Q: The target is a CBM-cenC domain-containing protein from Luteibacter: MNTVYPSRLAMSAAVVCACLFTDQATAGTMPAPSLPACHSTIEPDVTCRLPVKNGSFTALTGWEALGDVTLGSEGGASYLSMGHGSSIEQPVYAMFYKWSRAAYALRFRVRAESADAEVDAALYMSDDTGRHTQHIGSVMVTASVGEWRVVELVANGKPFPAPAHVLIKISNGGSGSSIQVTDVVLFDMLQEGAVDLR

The starting binder is a nanobody, numbered sequentially along its chain: EVQLQASGGGLVQAGGSLRLSCAASRSLFILYGMGWYRQAPGKQRELVASINNRGDTYYPDSVKGRFAISRDNAENTVYLQMNSLKPEDTAVYYCNTKTYTMDSFWGQGTQVTVSS

In silico complex, binder last:
């Protein structure tokens, strides 16, 4: 059974004490990286950071891999090296207070090790097993050798029975070069034009 | 603390086949990505197949087309079907999780020996 969508135009002024929360948060706009963590008592209209585990890759806990991946570091900063044809996923617990009015913003950094590589990033809504998923958005970018590129993806939530997680998937599909990934963050925010449910 | 037990190794002639099994001790196994690895004496351990909880698979070029990974979630078991075996496939074979949610360790593995 699909979740009911009380879709109305948002009146979301950012009324939680910070000037950063004007009603200008939109589905296509990446939020500021310093936003507070999502919490069960946060108002539905507040943009917040979802609990990505080990997005900076000091460890692999929280991730699932397909193919060869290895931890690496450079200058004290950690990253994940992902071989050709590999992918990683993480189910990130999401409190669906906004139901399908939510948007999700993914950001990470990527660079190629030895030759340009194609990188796919995708977001899904998923149940608690991860076996039932619905794609909500994706982006494909080219990673270049030697220079970190910021990748950003904003996706609107969709109707999905019994959602439990937003699933992050990052894939190296490209030319046979390994890629390096780090600084993975995910935000929960209100879709552009959504309205207060009360 | 998933306990993983690999089995099914043995001696086989070149061109032959073997099927390895990896049984998990927990019913939550169906949520895990799994991988098969091998290590020959004096060599680094290498991934030879992996499968995620949705059935997507990966193989390095050295075994692609000859090896097939599969899973039986009702039996909490992952299989490695190895066909067209070569002496170069001689190694100890291990299974381990590719879902990094708990500690795991390399068990004893199962020996595969391919004679010419």
């Amino acid at each position: 059974m699909n979740t009911v969508y009380p879709s109305r135009l948002a009146m979301s002024a950012a009324v939680v004490c910070a000037c950063l929360f004007t009603d200008q948060a939109t589905a296509g706009t990446m939020p500021a990286p310093s936003l507070p963590a999502c919490h069960s008592t946060i108002e539905p209209d507040v943009t917040c950071r979802l609990p990505v585990k080990n997005g900076s890759f000091t460890a692999l806990t929280g991730w699932e891999a397909l193919g060869d991946v290895t931890l690496g570091s450079e200058g004290g900063a950690s990253y994940l090296s992902m071989g050709h044809g590999s992918s990683i996923e993480q189910p990130v617990y999401a409190m669906f207070y906004k139901w399908s009015r939510a948007a999700y913003a993914l950001r990470f950094r990527v660079r190629a090790e030895s030759a340009d590589a194609e990188v796919d990033a995708a977001l899904y809504m998923s149940d608690d097993t991860g076996r039932h998923t619905q794609h909500i958005g994706s982006v494909m970018v080219t990673a270049s050798v030697g220079e970190w590129r910021v990748v950003e993806l904003v996706a609107n939530g969709k109707p999905f029975p019994a959602p439990a997680h937003v699933l992050i998937k990052i894939s190296n599909g490209g030319s046979g070069s390994s890629i390096q990934v780090t600084d993975v963050v995910l935000f929960d925010m209100l879709q552009e034009g959504a309205v207060d449910l009360r | 603390e998933v306990q993983l037990q690999a089995s099914g190794g043995g001696l086989v002639q070149a061109g032959g086949s073997l099927r390895l099994s990896c049984a998990a001790s927990r019913s939550l196994f169906i949520l895990y990505g799994m991988g098969w690895y091998r290590q020959a004496p004096g060599k680094q351990r290498e991934l030879v197949a992996s499968i995620n909880n949705r059935g997507d698979t990966y193989y390095p070029d050295s075994v692609k087309g000859r090896f097939a990974i599969s899973r039986d979630n009702a039996e909490n078991t992952v299989y490695l079907q190895m066909n067209s075996l070569k002496p170069e496939d001689t190694a100890v074979y291990y299974c381990n999780t590719k879902t990094y949610t708990m500690d795991s360790f390399w068990g004893q593995g199962t020996q595969v020996t391919v004679s010419s």

Where do they meet?

A: Mainly along target residues L60 to D68, with the binder's R54 also forming a salt bridge to target E89. All structures and binding effects here are model predictions, not experimental findings.

Q: The first step is D to E at position 56, in CDR2. What happens?

A: Predicted binding is stronger, and this becomes the current lead. D56 only grazes target L66, whereas E56 forms a salt bridge with target K169. The extra methylene probably supplies the reach, outweighing the nearby negative charge of target E89.

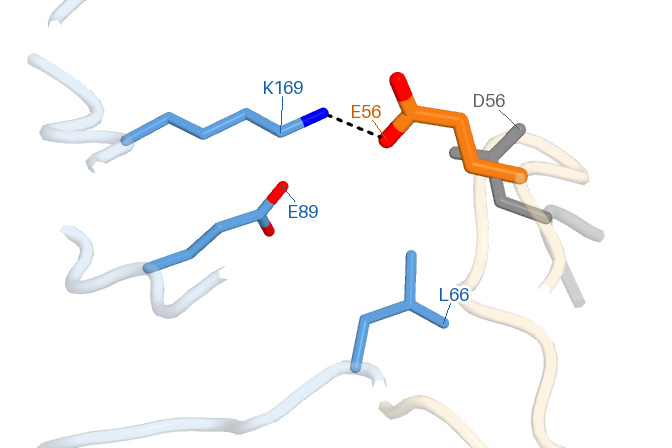
D to E at position 56, with the old side chain gray, the new one orange, and target L66, E89 and K169 blue. The close-ups each come from a single predicted structure, whose polar contacts are dashed; a bond that most other predictions lack is treated as absent in the text.

Q: What about Y to I at position 32, in CDR1?

A: Predicted affinity decreases sharply, so Y32 stays. The tyrosine hardly meets target E64, yet the isoleucine variant cannot be placed reliably on the target. That faint contact does not explain the loss.

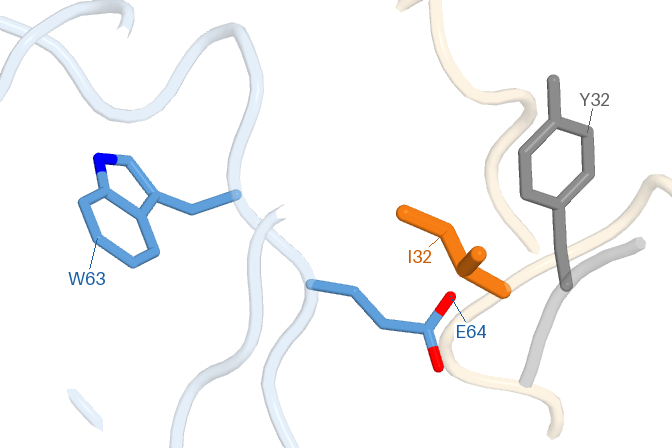
Y to I at position 32, overlaid on the earlier pose, with target W63 and E64.

Q: And N to Y at position 52, in CDR2?

A: This is a much poorer predicted binder than the current lead. N52 lightly brushes target E64, L66 and E89, and tyrosine leaves no dependable binding pose. The ring may not fit there, and N52 is kept.

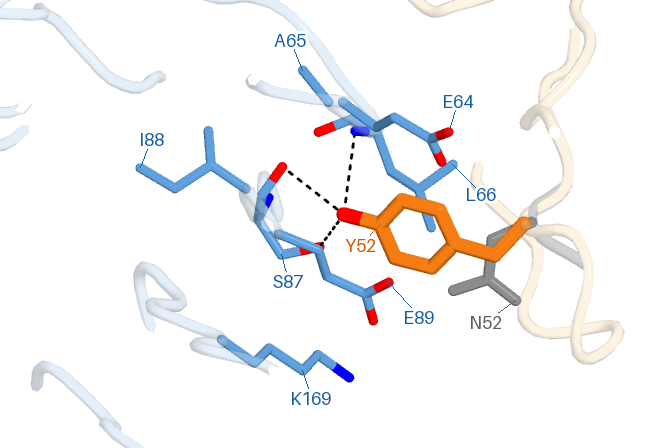
N to Y at position 52, with target residues including E64, L66 and E89.

Q: How does S to R at position 50, also in CDR2, fare?

A: It is computed to be strongly unfavorable and is dropped. S50 hydrogen-bonds to the backbone of target G67, while the arginine variant has no convincing placement. A long, charged side chain probably cannot fit where the small hydroxyl sits.

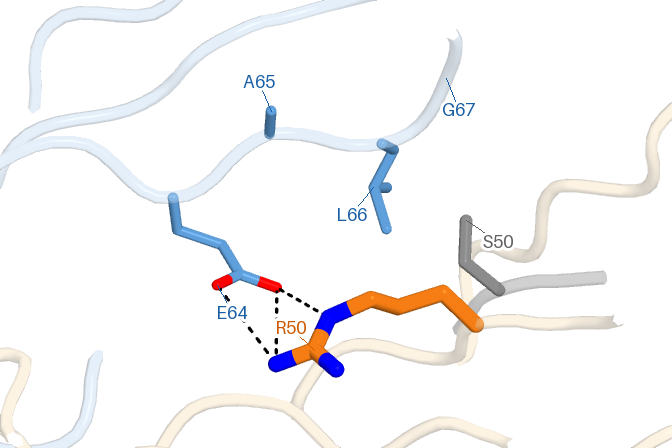
S to R at position 50, with target E64 through G67.

Q: Back in CDR1, what does G to R at position 33 do?

A: Predicted binding is far weaker, so glycine remains. Its backbone hydrogen-bonds to target E64, and with arginine the modelled complex becomes uncertain. Such a close approach may leave little room for a side chain.

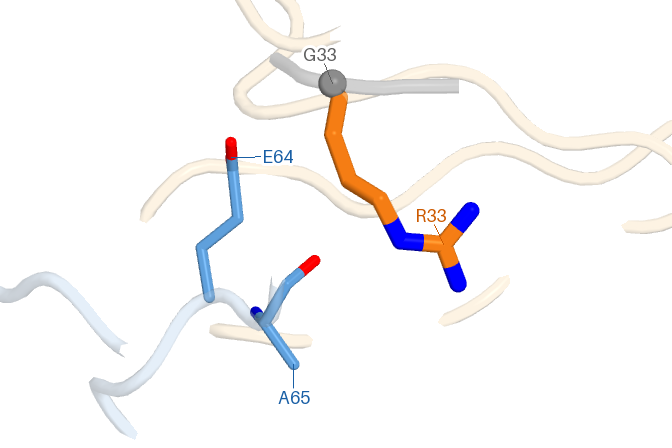
G to R at position 33, overlaid on the earlier pose, with target E64 and A65.

Q: In CDR3, what follows from T to N at position 99?

A: Predicted affinity increases, and N99 joins E56 in the current lead. In the preceding lead, T99 only skims target W63 and E64, whereas asparagine rests against E64. Binder T101 also gains a hydrogen bond to the backbone of target G62, and binder L31 settles against target T129, so the benefit may come partly from better seated loops.

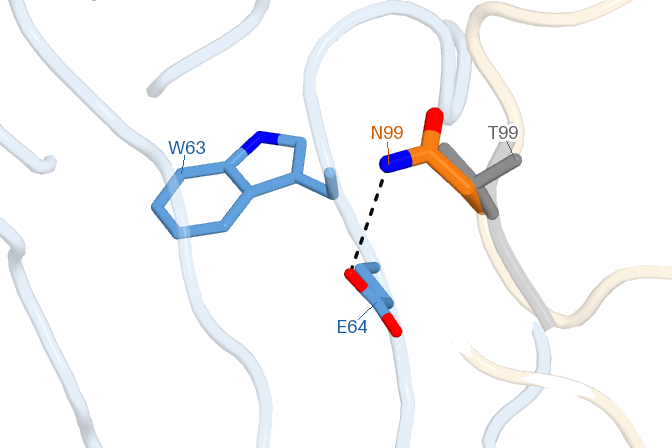
T to N at position 99, with target W63 and E64.

Q: And N to S at position 53, in CDR2?

A: The substitution is computed to be favorable and is carried forward. N53 hydrogen-bonds to the backbone of target T129, while serine bonds to target E64 through both backbone and side chain. Binder N52 now packs against target L66, although L31 loses its packing with T129. The smaller residue seems to let CDR2 settle onto the strand carrying E64.

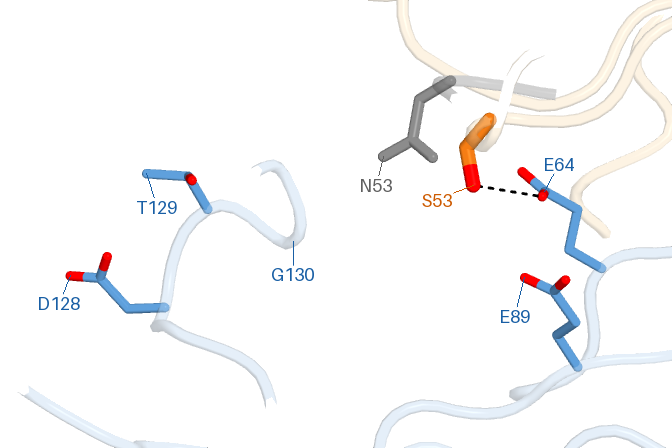
N to S at position 53, with target residues including E64 and T129.

Q: What about K to Y at position 98, in CDR3?

A: Predicted affinity decreases greatly, and K98 stays. Lysine lies against target A65, pairs with it backbone to backbone, and hydrogen-bonds to the backbone of target G67. Tyrosine contacts target A65 and V69 but makes neither bond. Elsewhere, the binder loses the G33 hydrogen bond, the E56 salt bridge and the packing of Y100 against target L60, suggesting a wider disturbance.

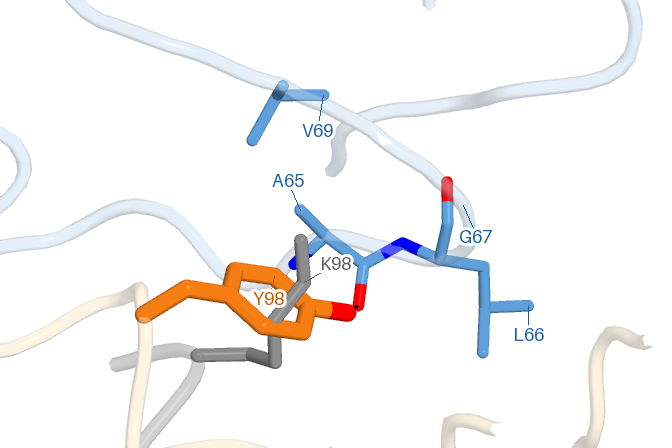
K to Y at position 98, the old binder overlaid on the new pose, with target A65, G67 and V69.

Q: How does N to D at position 99 compare?

A: It gives a poorer predicted binder, so N99 is retained. Both residues pack against target E64, but aspartate brings a negative charge beside it, making repulsion a likely cause. Binder T101 also trades its hydrogen bond to target G62 for simple packing.

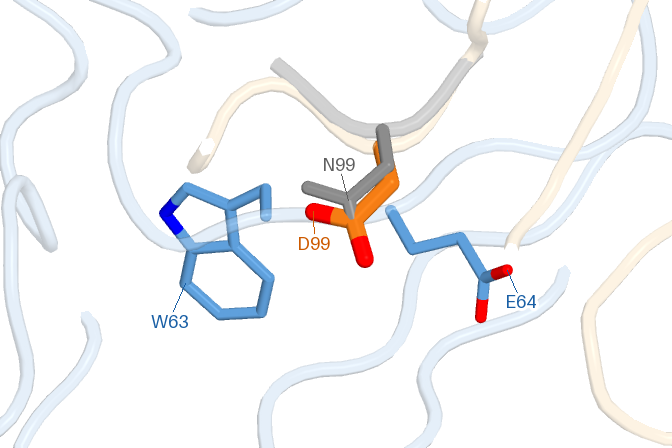
N to D at position 99, with target W63 and E64.

Q: What happens with Y to G at position 58, in CDR2?

A: Predicted binding is much weaker, and the current lead stands. The tyrosine lies across target L66, G67 and G85, whereas glycine scarcely reaches L66. A broad ring probably suits the surface those target glycines leave open.

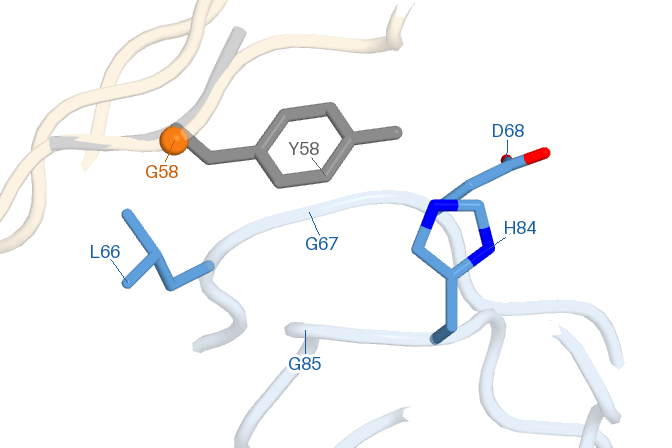
Y to G at position 58, with target residues including L66, G67 and G85.

Q: And T to V at position 101, in CDR3?

A: This step is computed to be highly unfavorable, so threonine stays. T101 hydrogen-bonds to the backbone of target G62, while valine merely grazes target T61. The two are similar in size, which points to the missing hydroxyl as the cause.

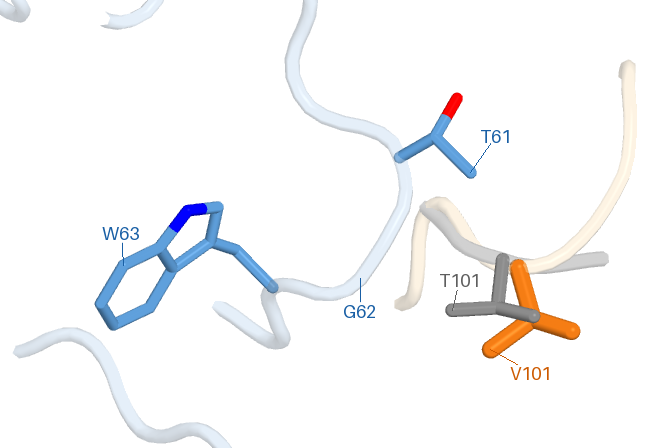
T to V at position 101, with target T61, G62 and W63.

Q: What does S to W at position 53 do?

A: The variant is a far poorer predicted binder and is set aside. Tryptophan keeps the backbone bond to target E64, packs against target E64 and G130, and hydrogen-bonds to target E89. These additions apparently cannot offset its bulk or the loss of serine's side-chain bond to E64.

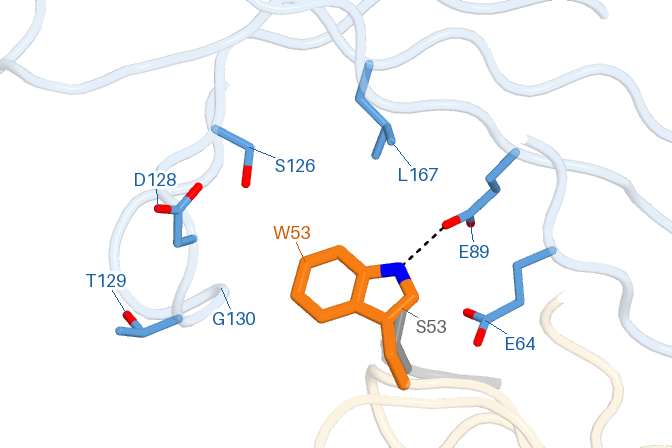
S to W at position 53, with target residues including E64, E89 and G130.

Q: How about K to W at position 98?

A: Predicted affinity decreases steeply, and lysine is again kept. Tryptophan spreads over target L60, W63, E64, A65 and V69, but lacks lysine's hydrogen bonds to A65 and G67. Binder G33, N99 and Y100 lose contacts too. As with tyrosine, aromatic packing seems a poor exchange for bonds to the target's backbone.

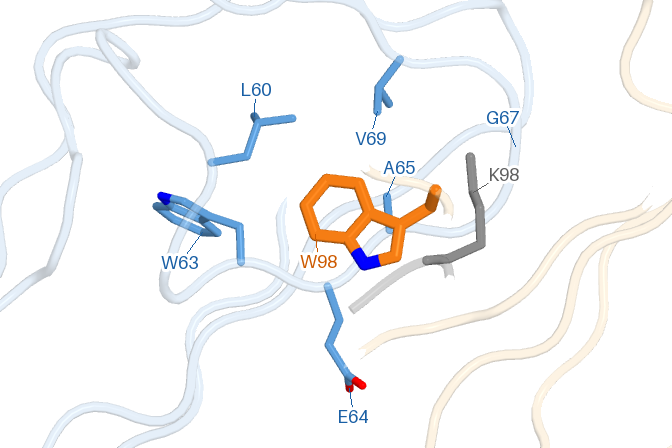
K to W at position 98, with target residues including W63, A65, G67 and V69.

Q: And S to F at position 50?

A: Predicted binding is far weaker, so S50 remains. Phenylalanine has no hydroxyl to bond with target G67, and no trustworthy pose emerges. Together with arginine, this suggests a tight space suited to a small polar residue.

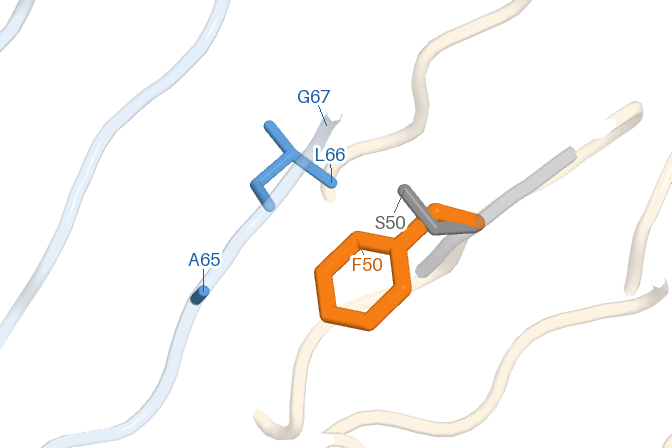
S to F at position 50, overlaid on the earlier pose, with target A65, L66 and G67.

Q: What comes of E to Q at position 56?

A: It is computed to be unfavorable, and E56 stays. Glutamine replaces the salt bridge to target K169 with a hydrogen bond and removes the like charge near target E89. Since both the shorter aspartate and the neutral glutamine trail glutamate, reach and charge each appear to matter.

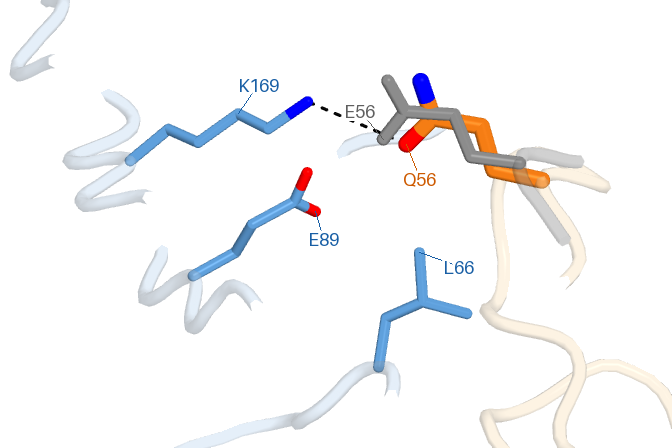
E to Q at position 56, with target L66, E89 and K169.

Q: Which design comes out best overall?

A: The one combining S53, E56 and N99. Its predicted binding is much stronger than the starting design's, with moderate confidence in the modelled interface. Its sequence is: EVQLQASGGGLVQAGGSLRLSCAASRSLFILYGMGWYRQAPGKQRELVASINSRGETYYPDSVKGRFAISRDNAENTVYLQMNSLKPEDTAVYYCNTKNYTMDSFWGQGTQVTVSS

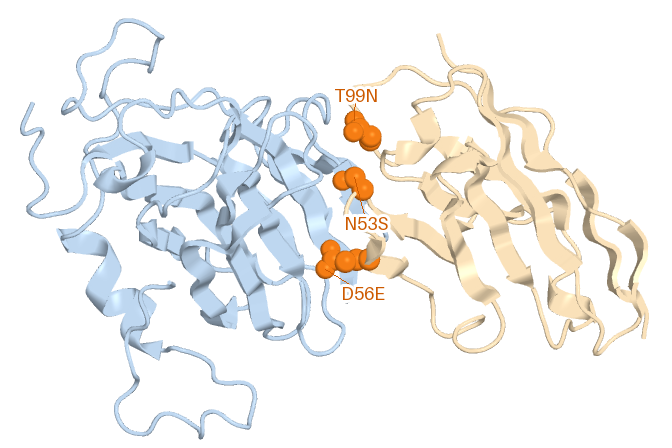
The final complex, target pale blue and binder pale orange, with side chains that differ from the start as orange spheres.

Q: So what does this target want from a binder?

A: The predictions favor hydrogen bonds to the target's exposed backbone from G62 to G67, supplied by the side chains of binder S50, K98 and T101 and the backbones of K98 and Y100. Around target E64, they favor compact, uncharged binder residues: glycine at 33, serine at 53 and asparagine at 99. The binder's Y58 provides aromatic packing, while E56 and R54 pair with target K169 and E89, respectively.

They disfavor bulky residues at binder positions 33, 50, 52 and 53, aromatic rings at 98, isoleucine at 32 and negative charge at 99. Removing the charge at 56, the ring at 58 or the hydroxyl at 101 also weakens predicted binding.